# A nanobody against a LysR-type helix-turn-helix protein

## How the starting design sat

Our target was an HTH LysR-type domain-containing protein from Mycobacterium kansasii, and our binder was a nanobody. Every structure and binding outcome here was computed, with a model judging the interface, and none was measured.

The target sequence: MPLSSRMPELASFEIFLAIAQTGSLGGAARELGLTQQAVSKRLAAMEAQVGVTLAARTTRGSQLTPAGVVVAEWAARLLDVASEVDAGLGALRKEGRERIKVVASQTIAEQLMPHWLLSLQDAARRRGDSAPR

The starting nanobody: QVQLVESGGGLVQAGGSLRLSCTASGRTFSELNFAWFRQAPGKERDRVSAILKSGRRTWYHDSVKGRFTISRDNAKNTVYLQMNSLKPEDTAVYYCAARTSVVIARPELLDYWGQGTQVTVSS

The two are predicted to dock like this:
Amino acid sequence: MPLSSRMPELASFEIFLAIAQTGSLGGAARELGLTQQAVSKRLAAMEAQVGVTLAARTTRGSQLTPAGVVVAEWAARLLDVASEVDAGLGALRKEGRERIKVVASQTIAEQLMPHWLLSLQDAARRRGDSAPR
Amino acid sequence: QVQLVESGGGLVQAGGSLRLSCTASGRTFSELNFAWFRQAPGKERDRVSAILKSGRRTWYHDSVKGRFTISRDNAKNTVYLQMNSLKPEDTAVYYCAARTSVVIARPELLDYWGQGTQVTVSS
């Protein structure tokens, strides 16, 4: 089942979690390198998209509504998975560059390389392994 | 039902390092989000750092970024605060605090508190 149009982008969850973690729009702005106006606008847009109020003003800054507390818990879980994926994508890019380095080194080393080592390089290339399993 | 005990405080010269430990007793360490707070005399209790239960997300006050590192070891039921390049303005009582919710920004929101450990940085 595809996600609904009410599902916010990851960036919205990241801003919202920063609000929950710092207790204020200003604190979230400092954490993320944004202006407070941008944080406020993104919070309002997220609330409109989700269809519920997530944070309210108090004398002590921003306080999460009961729905906001639940959404903050979900945001933390989503962002943990997203961070894992982002790190994994980085590893895939590094693995690709390492295969390029092996091919370039193979051209230089073939004049001096023993037969068994060339066979090992051929076998690794034929397997086509990409990402860590 | 959860007790937090801080250790590792003390007197250190400016530029030095200390590692604070917060050991939790009870059963639910892995469900807790933790924060370190500090309070200097006459000042409000400020959050220094926080770490969520997954261990993947951390936060640092601007005044300590790059100098302090928070970590957790679920096998030892312990949260650490590694404090490097200490300055006299880091002098305070340091408190470990915890809550099951990820909303841990302000002291009044935290459910469990340690008794605190003194850190004194001489110039």

Numbering runs sequentially along each chain, without an antibody scheme.

The nanobody lay across a mostly helical surface. In CDR2, Arg57 formed a salt bridge with target Glu14, Ser54 and Arg56 met target Asp80, and Trp59 rested on target Glu31. In CDR3, Val102 and Val103 sat against the helix carrying target Val69, Ala72 and Glu73, while Arg106 and Glu108 reached target loop residue Arg60. From the framework, Arg47 and Lys65 engaged target Gln21 and Glu31, respectively.

This was our first working design, and each candidate was built on and compared with the working design of the moment.

## CDR2 and CDR3 against the helices

The first candidate was Arg57Glu + Thr100His + Val102Asp, and its predicted binding was greatly diminished. The model found no reliable pose. Arg57 had paired with target Glu14 and leaned on target Leu17 and Leu79, Val102 had packed against target Ala72 and Glu73, and Thr100 had only grazed that Glu73. Two new acids facing glutamates plausibly caused repulsion, though the edits could not be separated.

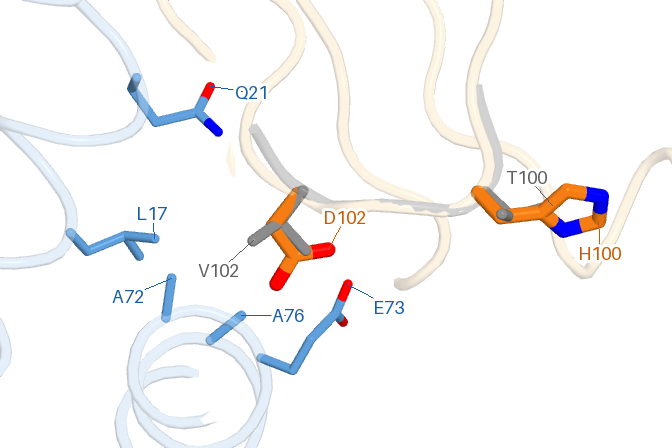
Val102Asp and Thr100His, overlaid on the earlier pose near target Gln21, Ala72 and Glu73, with old side chains gray, new ones orange and target residues blue. Each close-up shows one of several predicted models, with close polar atoms joined by dashes; a bond that most other predictions lack is treated as absent in the text.

Leu52Ile + Ser101Ala + Arg106Lys, spanning both loops, was predicted to disfavor binding. Positions 52 and 101 made only glancing contacts before and after. Arg106 had hydrogen-bonded to the backbone of target Gly23 and Arg60, whereas lysine found no steady partner. New contacts appeared at target Ala20 and Gln21, but those to target Glu31 and Val69 went, so the cost may have been spread around.

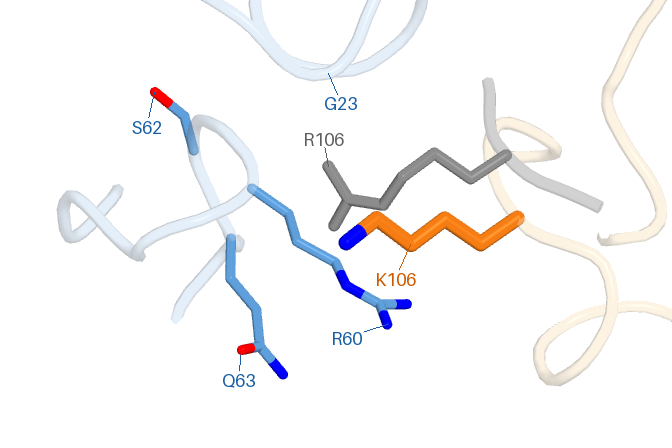
Arg106Lys beside target Gly23, Arg60, Ser62 and Gln63.

With Leu52Gly alone, the modelled grip was looser than before. This CDR2 leucine had merely brushed target Gln21 and Ala76, and glycine made no lasting contact. Binder Trp59 and Lys65 also lost target Glu31, which suggests that the leucine helped hold neighboring parts of the nanobody in place.

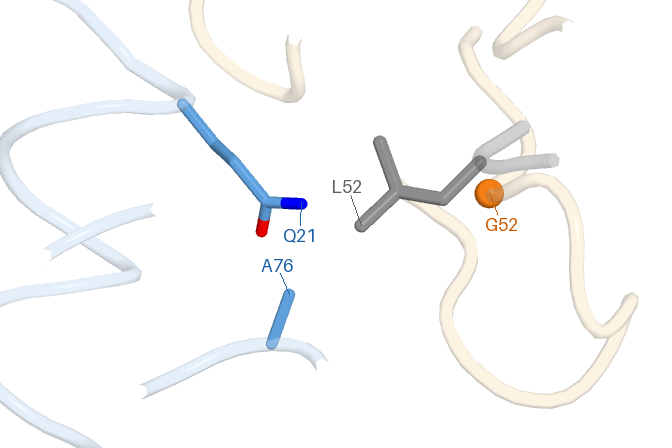
Leu52Gly near target Gln21 and Ala76.

I'd call Ala105Pro a predicted winner for binding. The CDR3 alanine had packed on target Thr22, at the end of a helix, and proline covered both Thr22 and the adjoining loop residue Gly23. Its ring may have added contact surface while steadying CDR3. This became the working design.

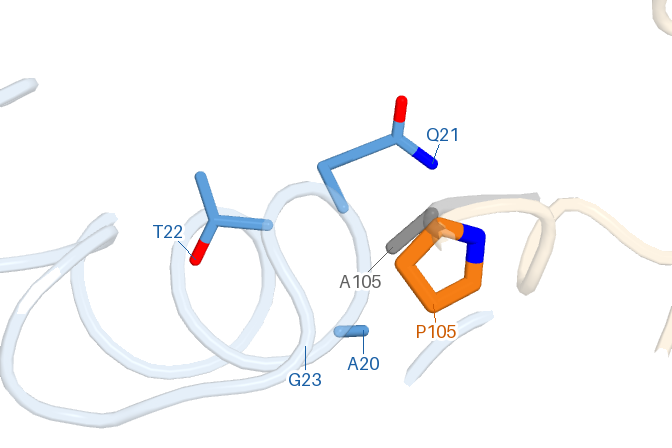
Ala105Pro against target Ala20, Gln21, Thr22 and Gly23.

With Arg56Asn + Val103Tyr, the predicted interaction was badly undermined, and no dependable pose emerged. In the working design, Arg56 lay on target Asp80 and formed a salt bridge with target Glu84, while Val103 packed on target Leu64 and Val69. A short, neutral asparagine could not supply that bridge, and tyrosine needed more room, so either edit might have been responsible.

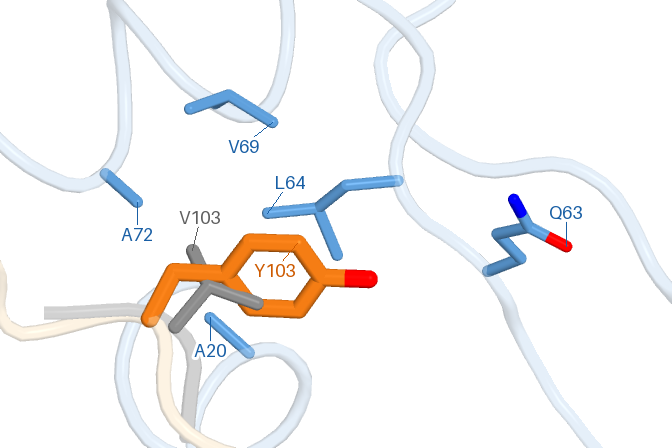
Val103Tyr among target Ala20, Leu64, Val69 and Ala72.

For the binder carrying Arg57Val + Val102Gly + Glu108Gln, the computed association was strongly disfavored. Arg57 had been packing on target Leu79, Val102 on target Ala72 and Glu73, and Glu108 had held a salt bridge with target Arg60. The edits shortened one side chain, deleted another and neutralized the third. Any of these could explain why the model no longer placed the nanobody with confidence.

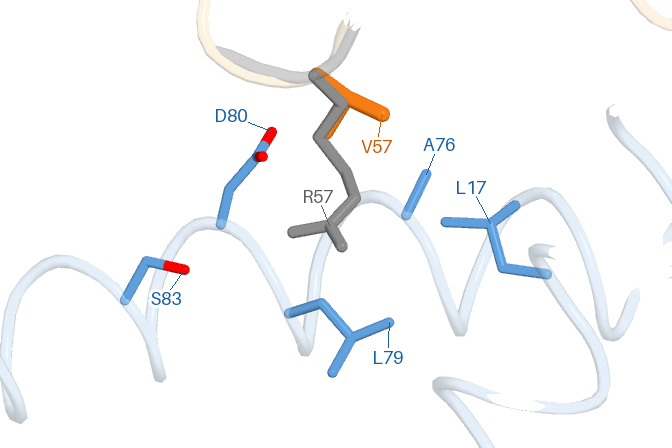
Arg57Val, superimposed on the earlier pose near target Leu17, Leu79, Asp80 and Ser83.

Next came Arg57Ser + Pro105Ala + Arg106Tyr, with sharply diminished predicted binding and no settled pose. Serine gave up the long side chain that had reached target Leu79, and alanine undid the proline on target Thr22 and Gly23. Arg106 had hydrogen-bonded to the Gly23 backbone, though uncomfortably near the like charge of target Arg60. With so much changed, this said little about tyrosine itself.

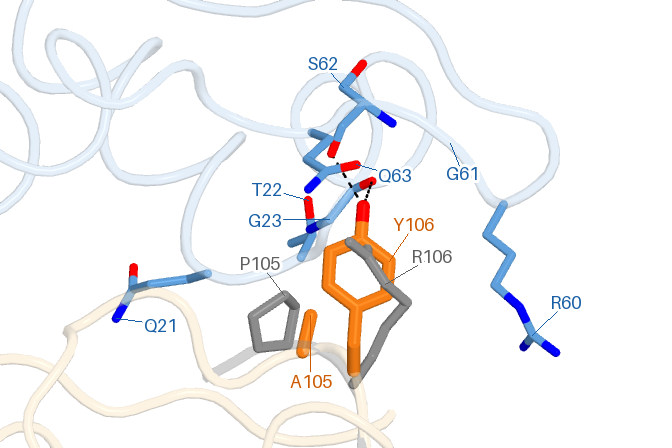
Arg106Tyr and Pro105Ala along target Thr22, Gly23, Arg60 and Gln63.

Leu52Phe + Arg57Leu, both in CDR2, was predicted to disfavor binding heavily, leaving the placement uncertain. Leu52 had lightly touched target Gln21 and Ala76, and Arg57 had rested on target Leu79. Leucine might seem a natural partner there, but it brought no charge to an acidic neighborhood. The larger phenylalanine could also have crowded the loop.

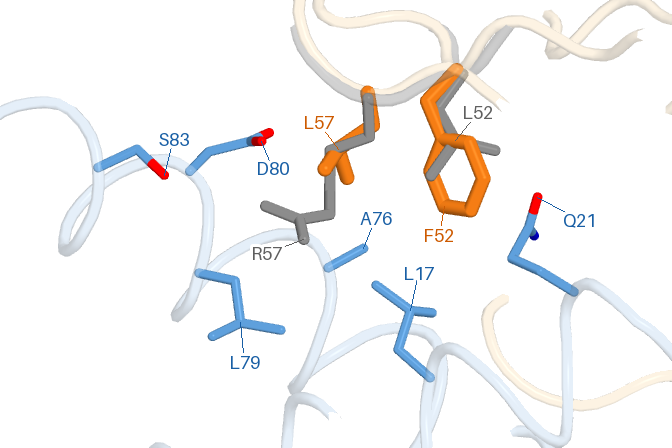
Arg57Leu and Leu52Phe, laid onto the earlier pose near target Gln21, Ala76, Leu79 and Asp80.

## Around target Arg60, Leu64 and Glu73

The Glu108Val variant's predicted grip was far looser than before, with no credible pose. This CDR3 glutamate had formed a salt bridge with target Arg60, which a short, nonpolar valine could not replace. Because the edit stood alone, it pointed to that charge pair as an important anchor.

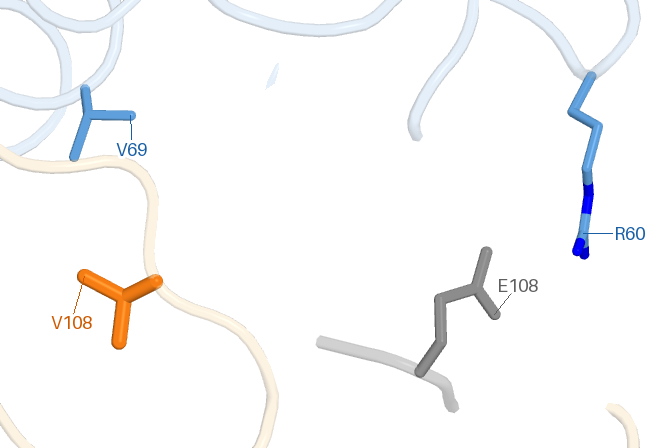
Glu108Val, overlaid on the earlier pose with target Arg60 and Val69.

I'd count Lys53Arg + Val103Tyr + Ile104Met as a winner for predicted binding. In CDR2, Lys53 had scarcely reached target Glu73, whereas arginine formed a salt bridge with it. In CDR3, Tyr103 kept valine's packing on target Leu64 and Val69, added target Ala20, and hydrogen-bonded to the backbone of Leu64, in a strand. Met104, like isoleucine before it, stayed peripheral.

Both the bridge and the tyrosine were plausible contributors, and all three edits entered the working design. Since tyrosine fitted here, suspicion for the earlier Arg56Asn + Val103Tyr result shifted toward the asparagine.

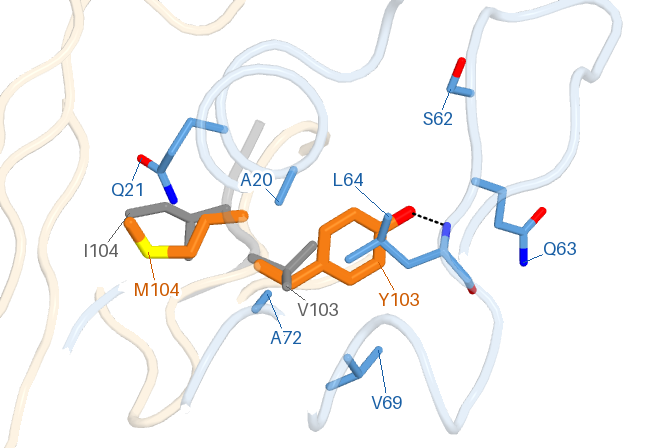
Val103Tyr and Ile104Met near target Ala20, Gln21, Leu64 and Val69.

Thr100Arg severely undermined the modelled interaction, and no trustworthy pose remained. The threonine had only skimmed target Glu73, so the contacts did not explain the loss. Perhaps a long, charged side chain disturbed the shape of CDR3.

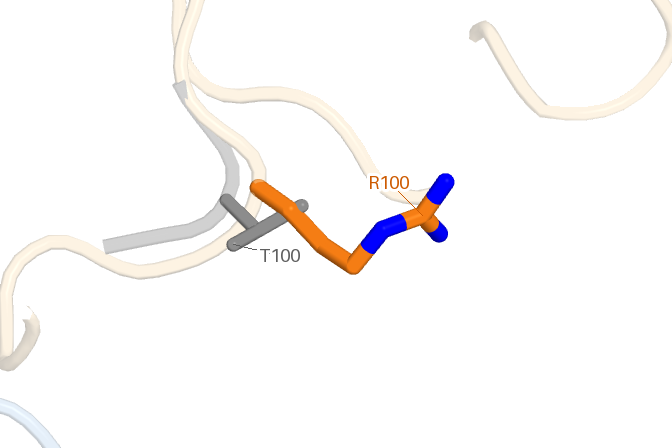
Thr100Arg, laid onto the earlier pose, with no target residue close enough to be drawn.

## The charged contacts and the middle of CDR3

With Arg57Asp + Glu108Asn, predicted association fell far below that of the working design, and the pose was unresolved. By now Arg57 bridged target Glu14 and Asp80, packed on target Leu79, and hydrogen-bonded to its backbone and to target Ser83. Aspartate would put a negative charge among those acids, while Asn108 would forfeit the salt bridge to target Arg60. Both probably hurt.

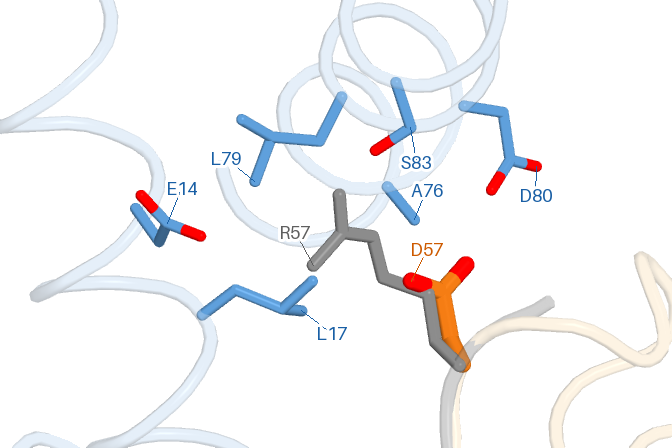
Arg57Asp, superimposed on the earlier pose among target Glu14, Leu79, Asp80 and Ser83.

For Val102His + Arg106Asp, computed binding was again much diminished, without a convincing pose. Val102 had made backbone hydrogen bonds with target Gln21 and Glu73 while packing on target Ala72 and Glu73, and histidine may have been too bulky there. Aspartate removed the like-charge pairing of Arg106 with target Arg60, but also the side chain that had reached the backbone of target Ser62. Neither edit could be singled out.

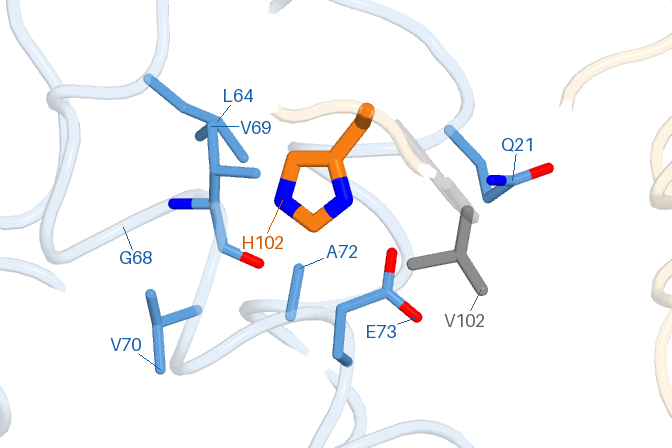
Val102His, overlaid on the earlier pose near target Gln21, Val69, Ala72 and Glu73.

Glu108Tyr, in CDR3, was predicted to disfavor binding strongly, and the model could not settle on a placement. An aromatic ring can stack against arginine, but here it apparently could not stand in for the salt bridge to target Arg60. As with valine, losing the negative charge seemed the likeliest cause.

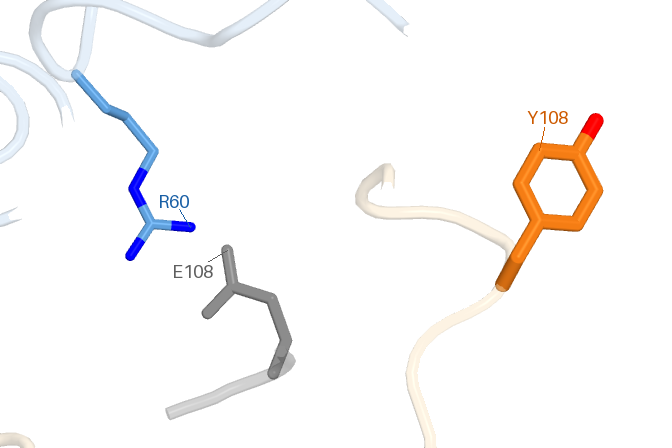
Glu108Tyr, laid onto the earlier pose beside target Arg60.

The Pro105Tyr + Arg106Asn variant's modelled grip was about as tight as before. Proline had been resting on target Gly23, and tyrosine covered target Thr22 as well. Asparagine lost the hydrogen bond to the backbone of target Ser62 and made no steady contact, but it also removed a positive charge near target Arg60. Gains and losses may have cancelled, and the working design stayed as it was.

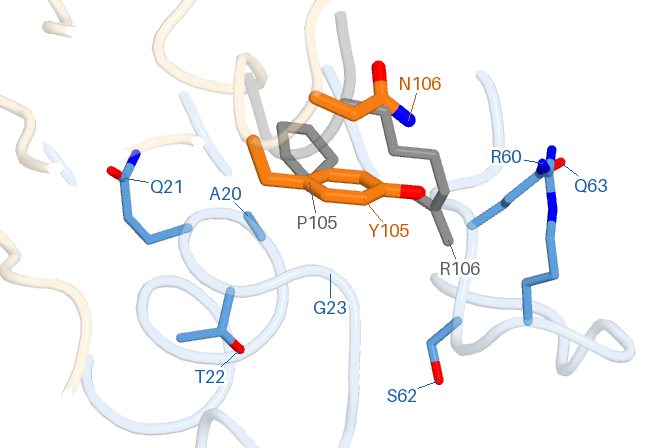
Pro105Tyr and Arg106Asn near target Thr22, Gly23, Arg60 and Ser62.

I'd call Arg56Pro + Ser101Gly a heavy loser for predicted binding, with no reliable pose. Arg56 had packed on target Asp80, and Ser101 had by then gained a hydrogen bond to target Glu73. Both side chains were lost, and proline could have bent CDR2 while glycine loosened CDR3, so the cause remained ambiguous.

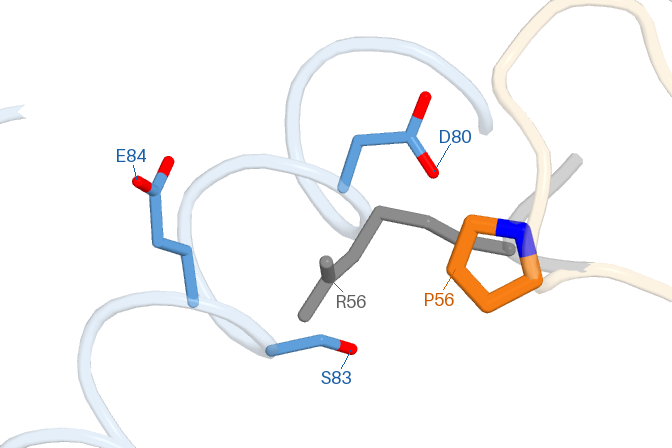
Arg56Pro, superimposed on the earlier pose near target Asp80, Ser83 and Glu84.

Val102Leu alone greatly undermined the predicted interaction, leaving no well-defined pose. Leucine is just as nonpolar, but it is longer and branches farther out. I'd infer that the fit against target Ala72 and Glu73 was snug, and that extra bulk could displace the backbone hydrogen bonds to target Gln21 and Glu73.

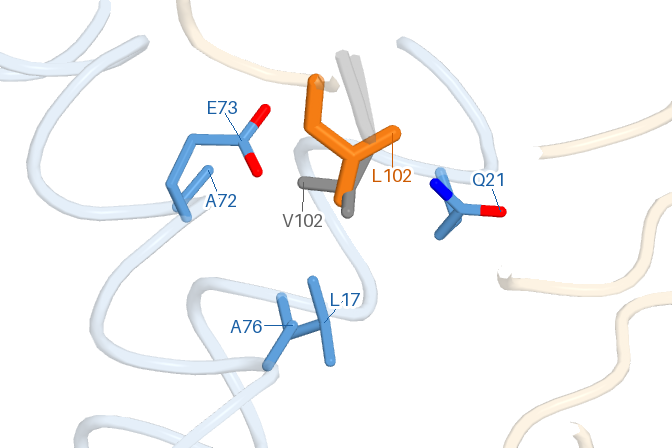
Val102Leu, overlaid on the earlier pose among target Leu17, Gln21, Ala72 and Glu73.

## Facing target Glu31 and the Arg60 loop

For the binder carrying Trp59Tyr + Arg106Trp, predicted association was favored over the working design. In CDR2, tyrosine kept the packing on target Glu31 and traded target Thr22 for Gln21. In CDR3, tryptophan gave up the hydrogen bond to the backbone of target Ser62 and packed on target Gly23, Arg60 and Gln63. Replacing a repelling charge with a broad ring plausibly helped, although neither edit was tested alone. Both were kept.

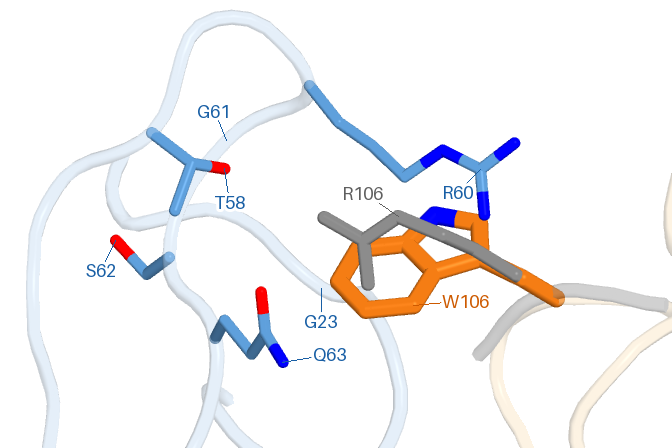
Arg106Trp against target Gly23, Arg60, Ser62 and Gln63.

## The whole interface

That candidate was the best overall, with a confidently modelled interface and predicted binding far better than at the start. It carried Lys53Arg + Trp59Tyr + Val103Tyr + Ile104Met + Ala105Pro + Arg106Trp.

Its sequence: QVQLVESGGGLVQAGGSLRLSCTASGRTFSELNFAWFRQAPGKERDRVSAILRSGRRTYYHDSVKGRFTISRDNAKNTVYLQMNSLKPEDTAVYYCAARTSVYMPWPELLDYWGQGTQVTVSS

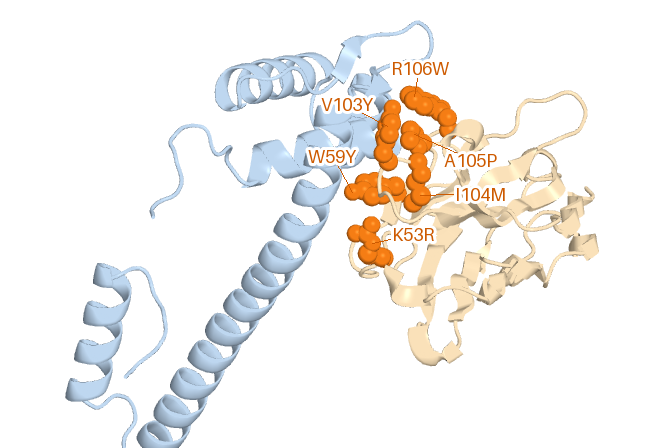
The whole final complex, with the target pale blue, the binder pale orange and side chains that differ from the start as orange spheres.

So what does this target want? The predictions favor positive side chains along its acidic helices: binder Arg53 at target Glu73, Arg56 at target Asp80 and Glu84, and Arg57 at target Glu14. Every candidate replacing Arg56 or Arg57 fared much worse, though always alongside other edits. Binder Ser54 and Ser101 add hydrogen bonds, Tyr59 packs on target Glu31, and framework Arg47, Asp62 and Lys65 meet target Gln21, Arg30 and Glu31, respectively.

In CDR3, the predictions most clearly favor a compact valine at 102 and a glutamate at 108 facing target Arg60. They also favor proline over alanine at 105 and, with less certainty, aromatic rings at 103 and 106 against target Leu64 and the Arg60 loop.

They argue against acids facing the acidic helices, extra bulk at 102 and loss of the charge at 108. They also warn against glycine at 52 and arginine at 100, two positions that mattered in the model despite hardly touching the target.